# Shaping a minibinder for ClpS

The target was ClpS from Armatimonadota, an adaptor that delivers substrates to the Clp protease. Its site consisted mostly of loops, where a run of aspartates lay beside a tryptophan and an arginine.

Target sequence: MSQRIDLMPATAPAEEITESPNEQTQHSPPETDKPYVVIVYDDDWHSFGDVEVQLQKATACTLEKAEALAREIDSTGRAIVFAGSDVECERVANVLREIRLQVETDRA

Starting binder, a helical protein of 92 residues: QELSEALYDDLERLLRRKQEFIRDLARETGSSYAEVKAAFRDFFPFRFAEFRDRNEDALEASGDPGAVEALRRAFEDKKREFRAAYLERVRA

Predicted structure:
């Protein structure tokens, strides 16, 4: 992920403990009983801010989580940003694609 | 707007294939994605915002595909050249 123009401030909530638990993720893809995941890939045309805002819009995650995901995408080339049913993942993927993020849904 | 959308679609596809190339080369060589990304950026500097601004009339108005086609050819050549140089460097 190259340098990007930050477009909008994200909502800056404290990290919500009641969101999807991620303590189970240690050295493999996030463990989940959800059948599907949404994956976002790195690109050259979005700022960190663009990605962070759209992640919050699509997944309702905290700003802190969105920032961590954007850093993961930039440094590793991709990240799992959401897990859910096939219908939920398709909805999330469509919101992410609104700004032309490179998005894939896959079985978890 | 329709011609502009088609050109942006072509540009997006081109840049997506570049990112796939970076990921594949990193995996092949045991390098981190960030290492290969930075090395390729140094080898073939490309900044989307600069390209878009320089080619705004073609992308937003006339629909002239010339700059996007030229960029595609340059990326194909640079990916090939970079891969050869990078593999030689990491296996030396």
């Amino acid at each position: 992920m190259s340098q990007r123009i930050d477009l909008m401030p994200a909502t800056a909530p404290a990290e919500e403990i009641t969101e999807s638990p991620n303590e189970q993720t240690q050295h493999s893809p996030p463990e989940t009983d959800k059948p599907y995941v949404v994956i976002v890939y790195d690109d050259d045309w979005h700022s960190f801010g663009d990605v962070e805002v759209q992640l919050q819009k699509a997944t309702a995650c905290t700003l802190e989580k969105a920032e961590a995901l954007a850093r993961e995408i930039d440094s590793t080339g991709r990240a799992i940003v959401f897990a859910g049913s096939d219908v939920e993942c398709e909805r999330v993927a469509n919101v992410l694609r609104e700004i032309r993020l490179q998005v894939e849904t896959d079985r978890a | 707007q329709e011609l502009s959308e088609a050109l942006y679609d072509d540009l997006e596809r081109l840049l997506r294939r570049k990112q796939e190339f970076i990921r594949d080369l990193a995996r092949e060589t045991g390098s981190s994605y960030a290492e290969v990304k930075a090395a390729f950026r140094d080898f073939f500097p490309f900044r989307f915002a600069e390209f878009r601004d320089r080619n705004e009339d073609a992308l937003e108005a006339s629909g002239d595909p010339g700059a996007v086609e030229a960029l595609r050819r340059a990326f194909e050549d640079k990916k090939r050249e970079f891969r050869a140089a990078y593999l030689e460097r990491v296996r030396a």

All structures and binding effects described here came from computation, not from measurement.

## Helix 1 and its neighbor, helix 2

The first design combined Asp9→Arg and Glu12→Met in binder helix 1 and was predicted to destabilize the complex. Both acids had formed salt bridges with target Arg100. Arg9 made no steady contact, Met12 touched only target Trp45, and the binder shifted. Placing a positive charge near the target's arginine was a plausible cost.

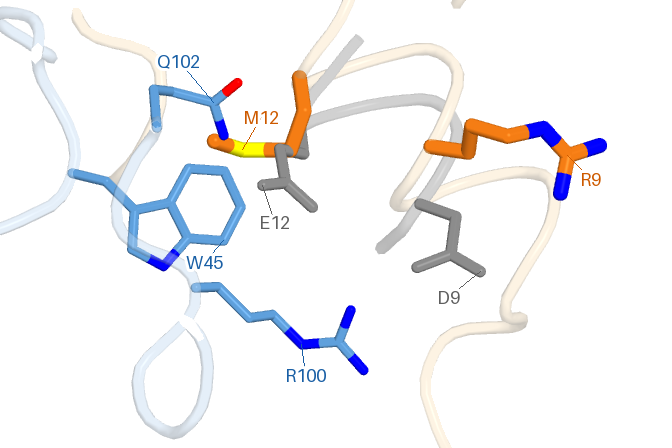
Asp9→Arg and Glu12→Met near target Trp45, Arg100 and Gln102, with old side chains gray, new ones orange and target residues blue. Each close-up shows one of several predicted models, with close polar atoms joined by dashes; the description keeps to bonds found in a majority of the models.

Once Asp9→Glu, Arg23→Glu and Tyr33→Ser were introduced into the starting design, predicted binding became far weaker. The binder could not be placed reliably. Originally, Asp9 had paired with target Arg100, Arg23 had met target Tyr41 and Gly77, and Tyr33 in helix 2 had hydrogen-bonded to target Asp42 while covering Asp74 through Gly77. Serine was probably too small to substitute for that ring.

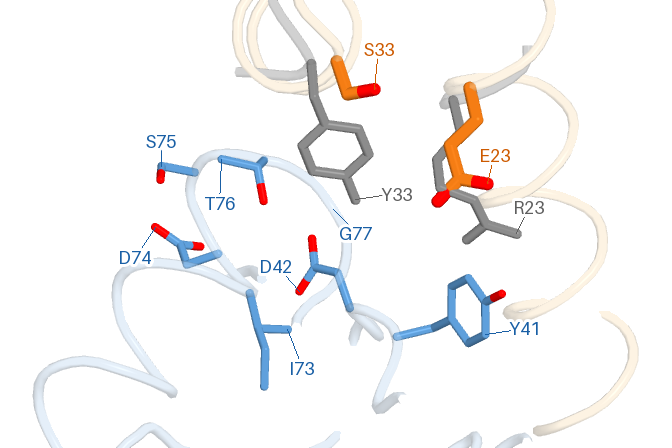
Tyr33→Ser and Arg23→Glu, overlaid on the earlier pose, near target Tyr41, Asp42 and Ile73 through Gly77.

Tyr8→Ile, Leu15→Met and Arg23→Ser, all in helix 1, were together predicted to be beneficial. Ile8 reached target Arg100, where tyrosine had made no steady contact, and flexible Met15 extended leucine's contact with target Trp45 to Asp44. Ser23 let go of the target. As the binder shifted, its Leu11 met Trp45, and its Gln19 moved a hydrogen bond from target Asp44 to the backbone of Gly77. Better nonpolar packing may have helped, though no replacement could be credited alone. This became the best design so far.

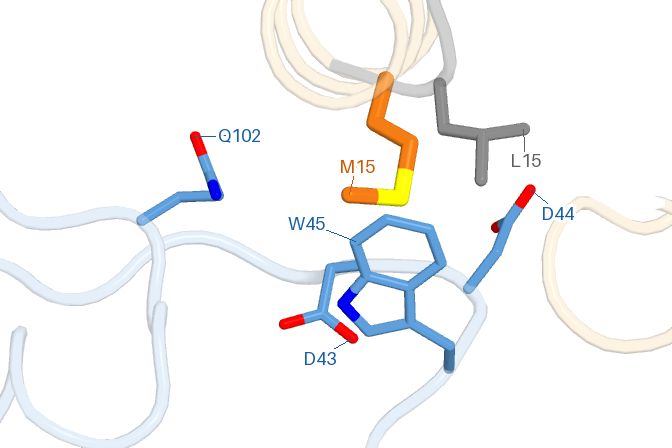
Leu15→Met beside target Asp43, Asp44, Trp45 and Gln102.

According to the model, adding Leu11→Tyr and Tyr33→Leu greatly diminished binding. No dependable arrangement emerged. Tyrosine may have crowded target Trp45, where Leu11 had rested, while leucine at position 33 lacked the hydroxyl that had bonded to target Asp42.

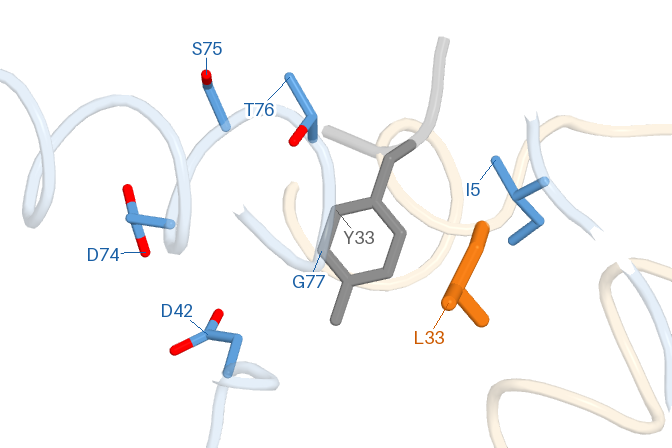
Tyr33→Leu near target Asp42 and Asp74 through Gly77.

The computed effect of Ala34→Gln in helix 2 and Ala49→Val in helix 3 was about neutral, and neither was kept. Binder residue 34 retained its hydrogen bond with target Ser75, which joined backbone to backbone and needed no particular side chain. Val49 only grazed target Asp44.

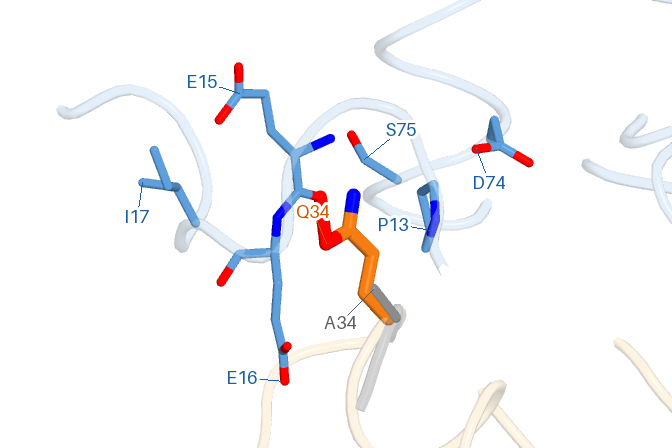
Ala34→Gln near target Asp74 and Ser75, with the old binder overlaid on the new pose.

## Around the target's acidic loop

Gln19→Asp in helix 1 and Glu60→Val in helix 3 were predicted to destabilize the complex severely. The bound position became uncertain. Gln19 had lain against target Tyr41 and Asp42 and bonded to the backbone of Gly77, whereas Glu60 had no steady contact. The likelier culprit was therefore aspartate, which was shorter, lacked the amide donor and brought negative charge toward an acidic loop.

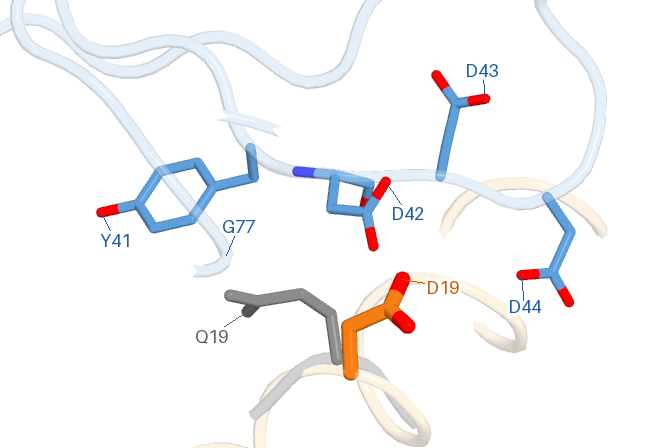
Gln19→Asp, overlaid on the earlier pose, near target Tyr41 through Asp44 and Gly77.

With Glu5→Met and Phe48→Met, the design became a weaker binder in the model. Position 5 in helix 1 only brushed target Arg100 before and after. In helix 3, Phe48 had leaned on target Asp44, while Met48 met Trp45 instead, suggesting that the flat ring fitted this loop better than a flexible chain.

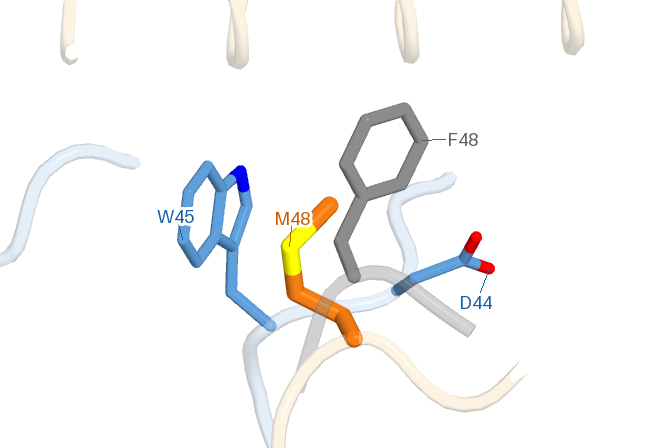
Phe48→Met beside target Asp44 and Trp45.

Relative to the best design so far, Ile8→Trp, Tyr33→Gln and Phe48→Met were predicted to be highly detrimental. No trustworthy complex was obtained. The design put a bulky ring where isoleucine had met target Arg100 and removed the aromatic rings facing target Asp42 and Asp44. Any of these changes could have contributed.

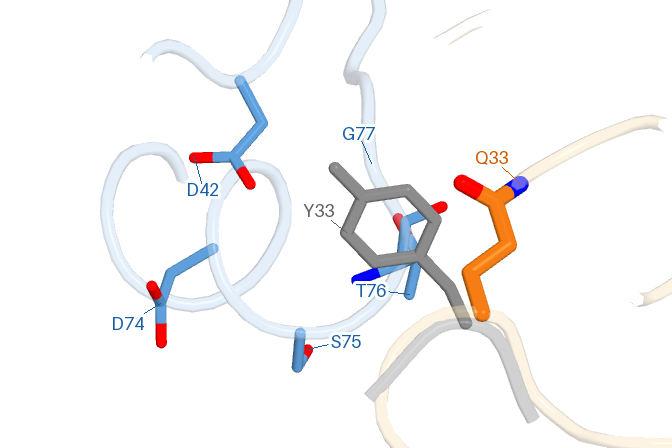
Tyr33→Gln, overlaid on the earlier pose, near target Asp42 and Asp74 through Gly77.

The model indicated that Ala34→Leu with Arg52→Met likely diminished binding. Leu34 touched target Ser75 but lost the backbone hydrogen bond. In helix 3, Arg52 had rested against target Trp45, a pairing that suits a cation and an aromatic ring, whereas Met52 made no lasting contact. The binder also shifted, and its Phe48 left target Asp44.

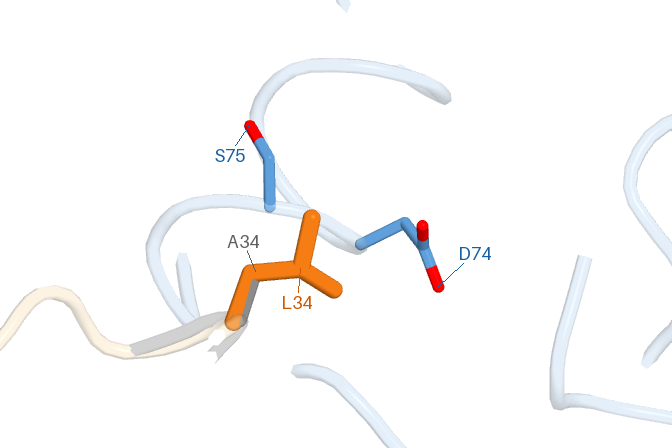
Ala34→Leu near target Asp74 and Ser75, with the old binder overlaid on the new pose.

## Around target Trp45, Arg100 and Gln102

The predicted effect of Asp9→Glu and Arg16→Glu in helix 1 was negative. Glu9 kept the charge of aspartate yet lost the salt bridge with target Arg100, suggesting that length mattered. Position 16 still only skimmed target Gln102. Farther away, binder Gln19 lost contact with target Tyr41, and binder Lys37 lost its hydrogen bond to the backbone of target Asp74.

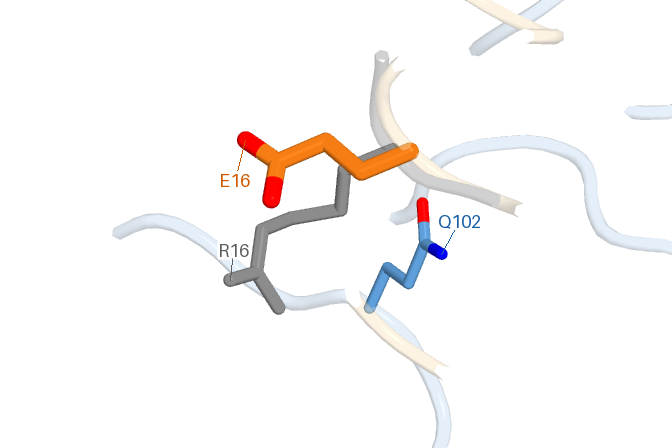
Arg16→Glu beside target Gln102.

Ile8→Leu, Glu12→Met and Ser23→Ala left the modelled stability of the complex about unchanged and were not kept. In a shifted pose, Leu8 touched target Trp45 as well as Arg100. Met12 stayed against both but gave up the salt bridge, and position 23 remained out of contact. Gains and losses may have cancelled.

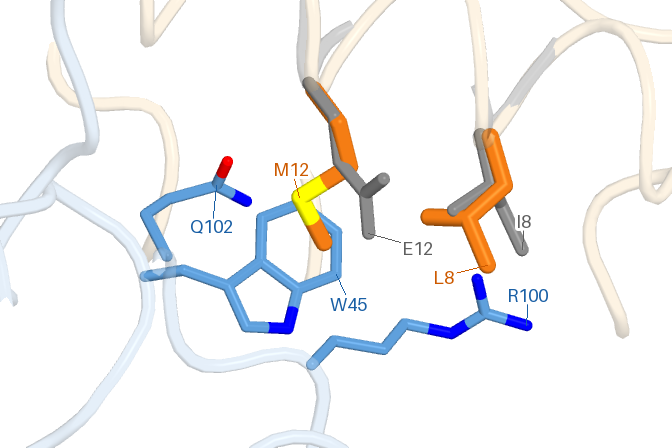
Glu12→Met and Ile8→Leu near target Trp45, Arg100 and Gln102, with the old binder overlaid on the new pose.

Once Arg16→Asn and Arg52→Ala were introduced, the binder was expected to bind more weakly. Asn16 gained a hydrogen bond to target Gln102, and binder Ala34 settled against target Ser75, but Ala52 could not reach target Trp45. Losing the arginine there apparently outweighed the new contacts.

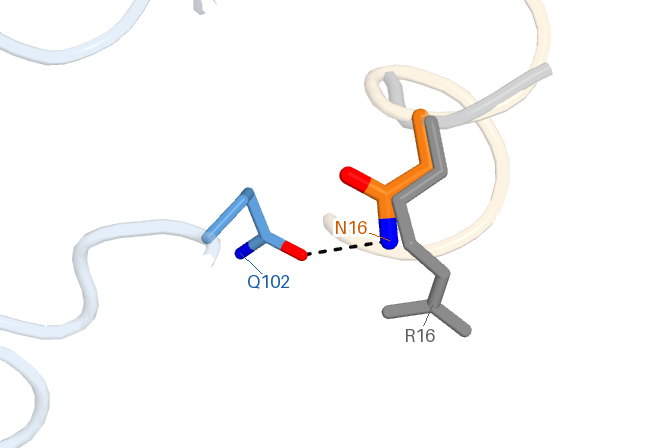
Arg16→Asn beside target Gln102, with the old binder overlaid on the new pose.

Glu5→Ile, Ala34→Glu and Phe48→Asp were computed to be strongly detrimental. The binder had no convincing placement. Glu5 had been marginal, but Ala34 had bonded to target Ser75, next to Asp74, and Phe48 had lain against target Asp44. Both new acids thus risked repulsion from the target's own.

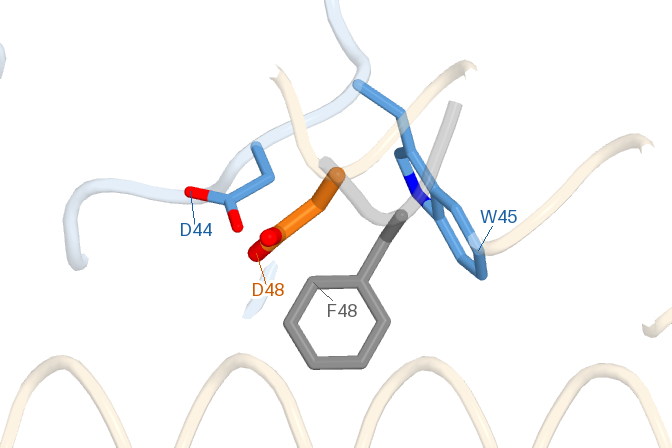
Phe48→Asp, overlaid on the earlier pose, near target Asp44 and Trp45.

From what the model showed, Glu12→Met with Asp77→Arg likely enhanced binding, and this became the best design so far. Met12 gave up the salt bridge but kept its nonpolar chain against target Trp45 and Arg100. Binder position 77, in helix 4, had no steady contact before or after, so the contacts did not readily explain the gain. A less negative binder may have suited the acidic target. Met12 had not brought improvement in its earlier combinations and could not take the credit alone.

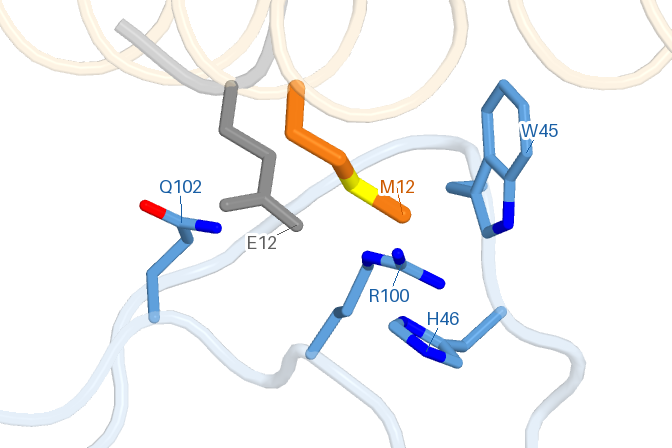
Glu12→Met among target Trp45, His46, Arg100 and Gln102.

On this new background, the predicted effect of Arg16→Gly and Glu69→Ala was roughly neutral, and neither was carried forward. The binder shifted, but its position 16 remained at the fringe of target Gln102, and position 69 in helix 4 stayed out of contact. Neither side chain appeared essential.

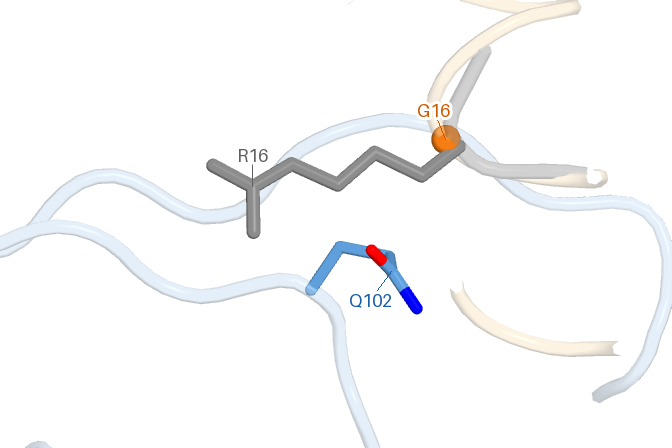
Arg16→Gly beside target Gln102.

Ile8→Met, Ala49→Lys and Arg52→Gln left the predicted complex about as stable as before and were not kept. Met8 preserved contact with target Trp45 and Arg100. Lys49 traded a backbone hydrogen bond with target Asp44 for contact with Trp45, while Gln52 lost arginine's bond to the Trp45 backbone and scarcely reached that residue. Binder Leu11 also left Trp45, and binder Lys18 settled against Asp44. Lys49 may have partly replaced the missing arginine.

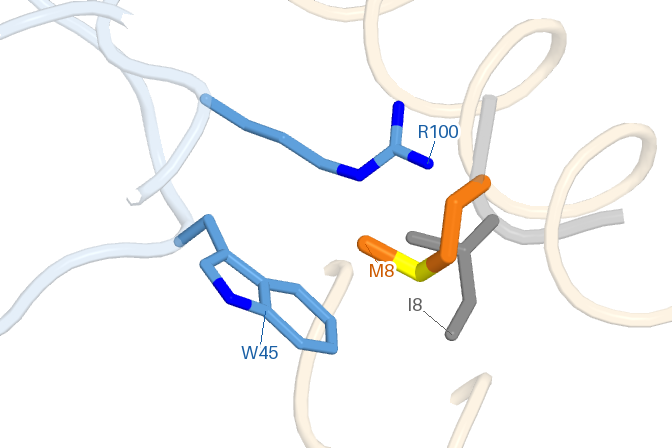
Ile8→Met beside target Trp45 and Arg100.

## The whole interface

The best design overall carried Tyr8→Ile, Glu12→Met, Leu15→Met, Arg23→Ser and Asp77→Arg. It was predicted to bind far better than the start, with a confidently modelled interface.

Final sequence: QELSEALIDDLMRLMRRKQEFISDLARETGSSYAEVKAAFRDFFPFRFAEFRDRNEDALEASGDPGAVEALRRAFERKKREFRAAYLERVRA

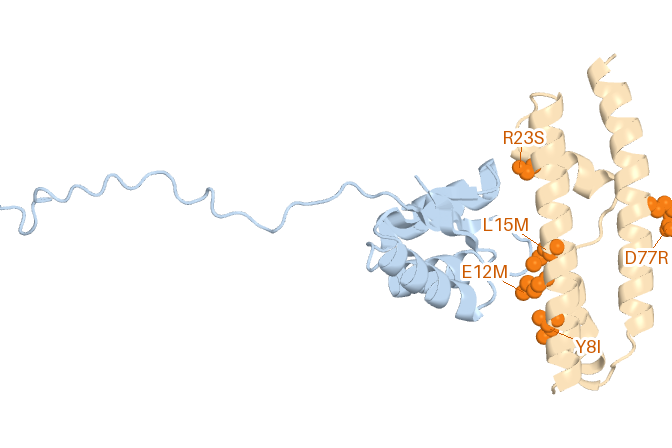
The final complex, with the target pale blue, the binder pale orange and side chains that differ from the start as orange spheres.

The predictions favored a nonpolar, nonaromatic face on binder helix 1, with Ile8, Leu11, Met12 and Met15 gathered around target Trp45. Complementary charges flanked it: binder Glu5 and Asp9 paired with target Arg100, binder Lys18 with target Asp44, and binder Lys37 with target Asp42 and Asp74. Hydrogen bonds ran from the binder's Gln19 amide to target Gly77, from its Tyr33 to target Asp42, and from its Ala34 and Ala49 backbones to target Ser75 and Asp44. On helix 3, the predictions favored aromatic Phe48 against target Asp44 and a long, positive side chain such as Arg52 beside target Trp45.

They disfavored designs that placed acids near the target's aspartates, replaced binder Asp9, Tyr33 or Phe48, or removed Arg52 without a nearby substitute. Because replacements always came in groups, these preferences remained inferences about each position.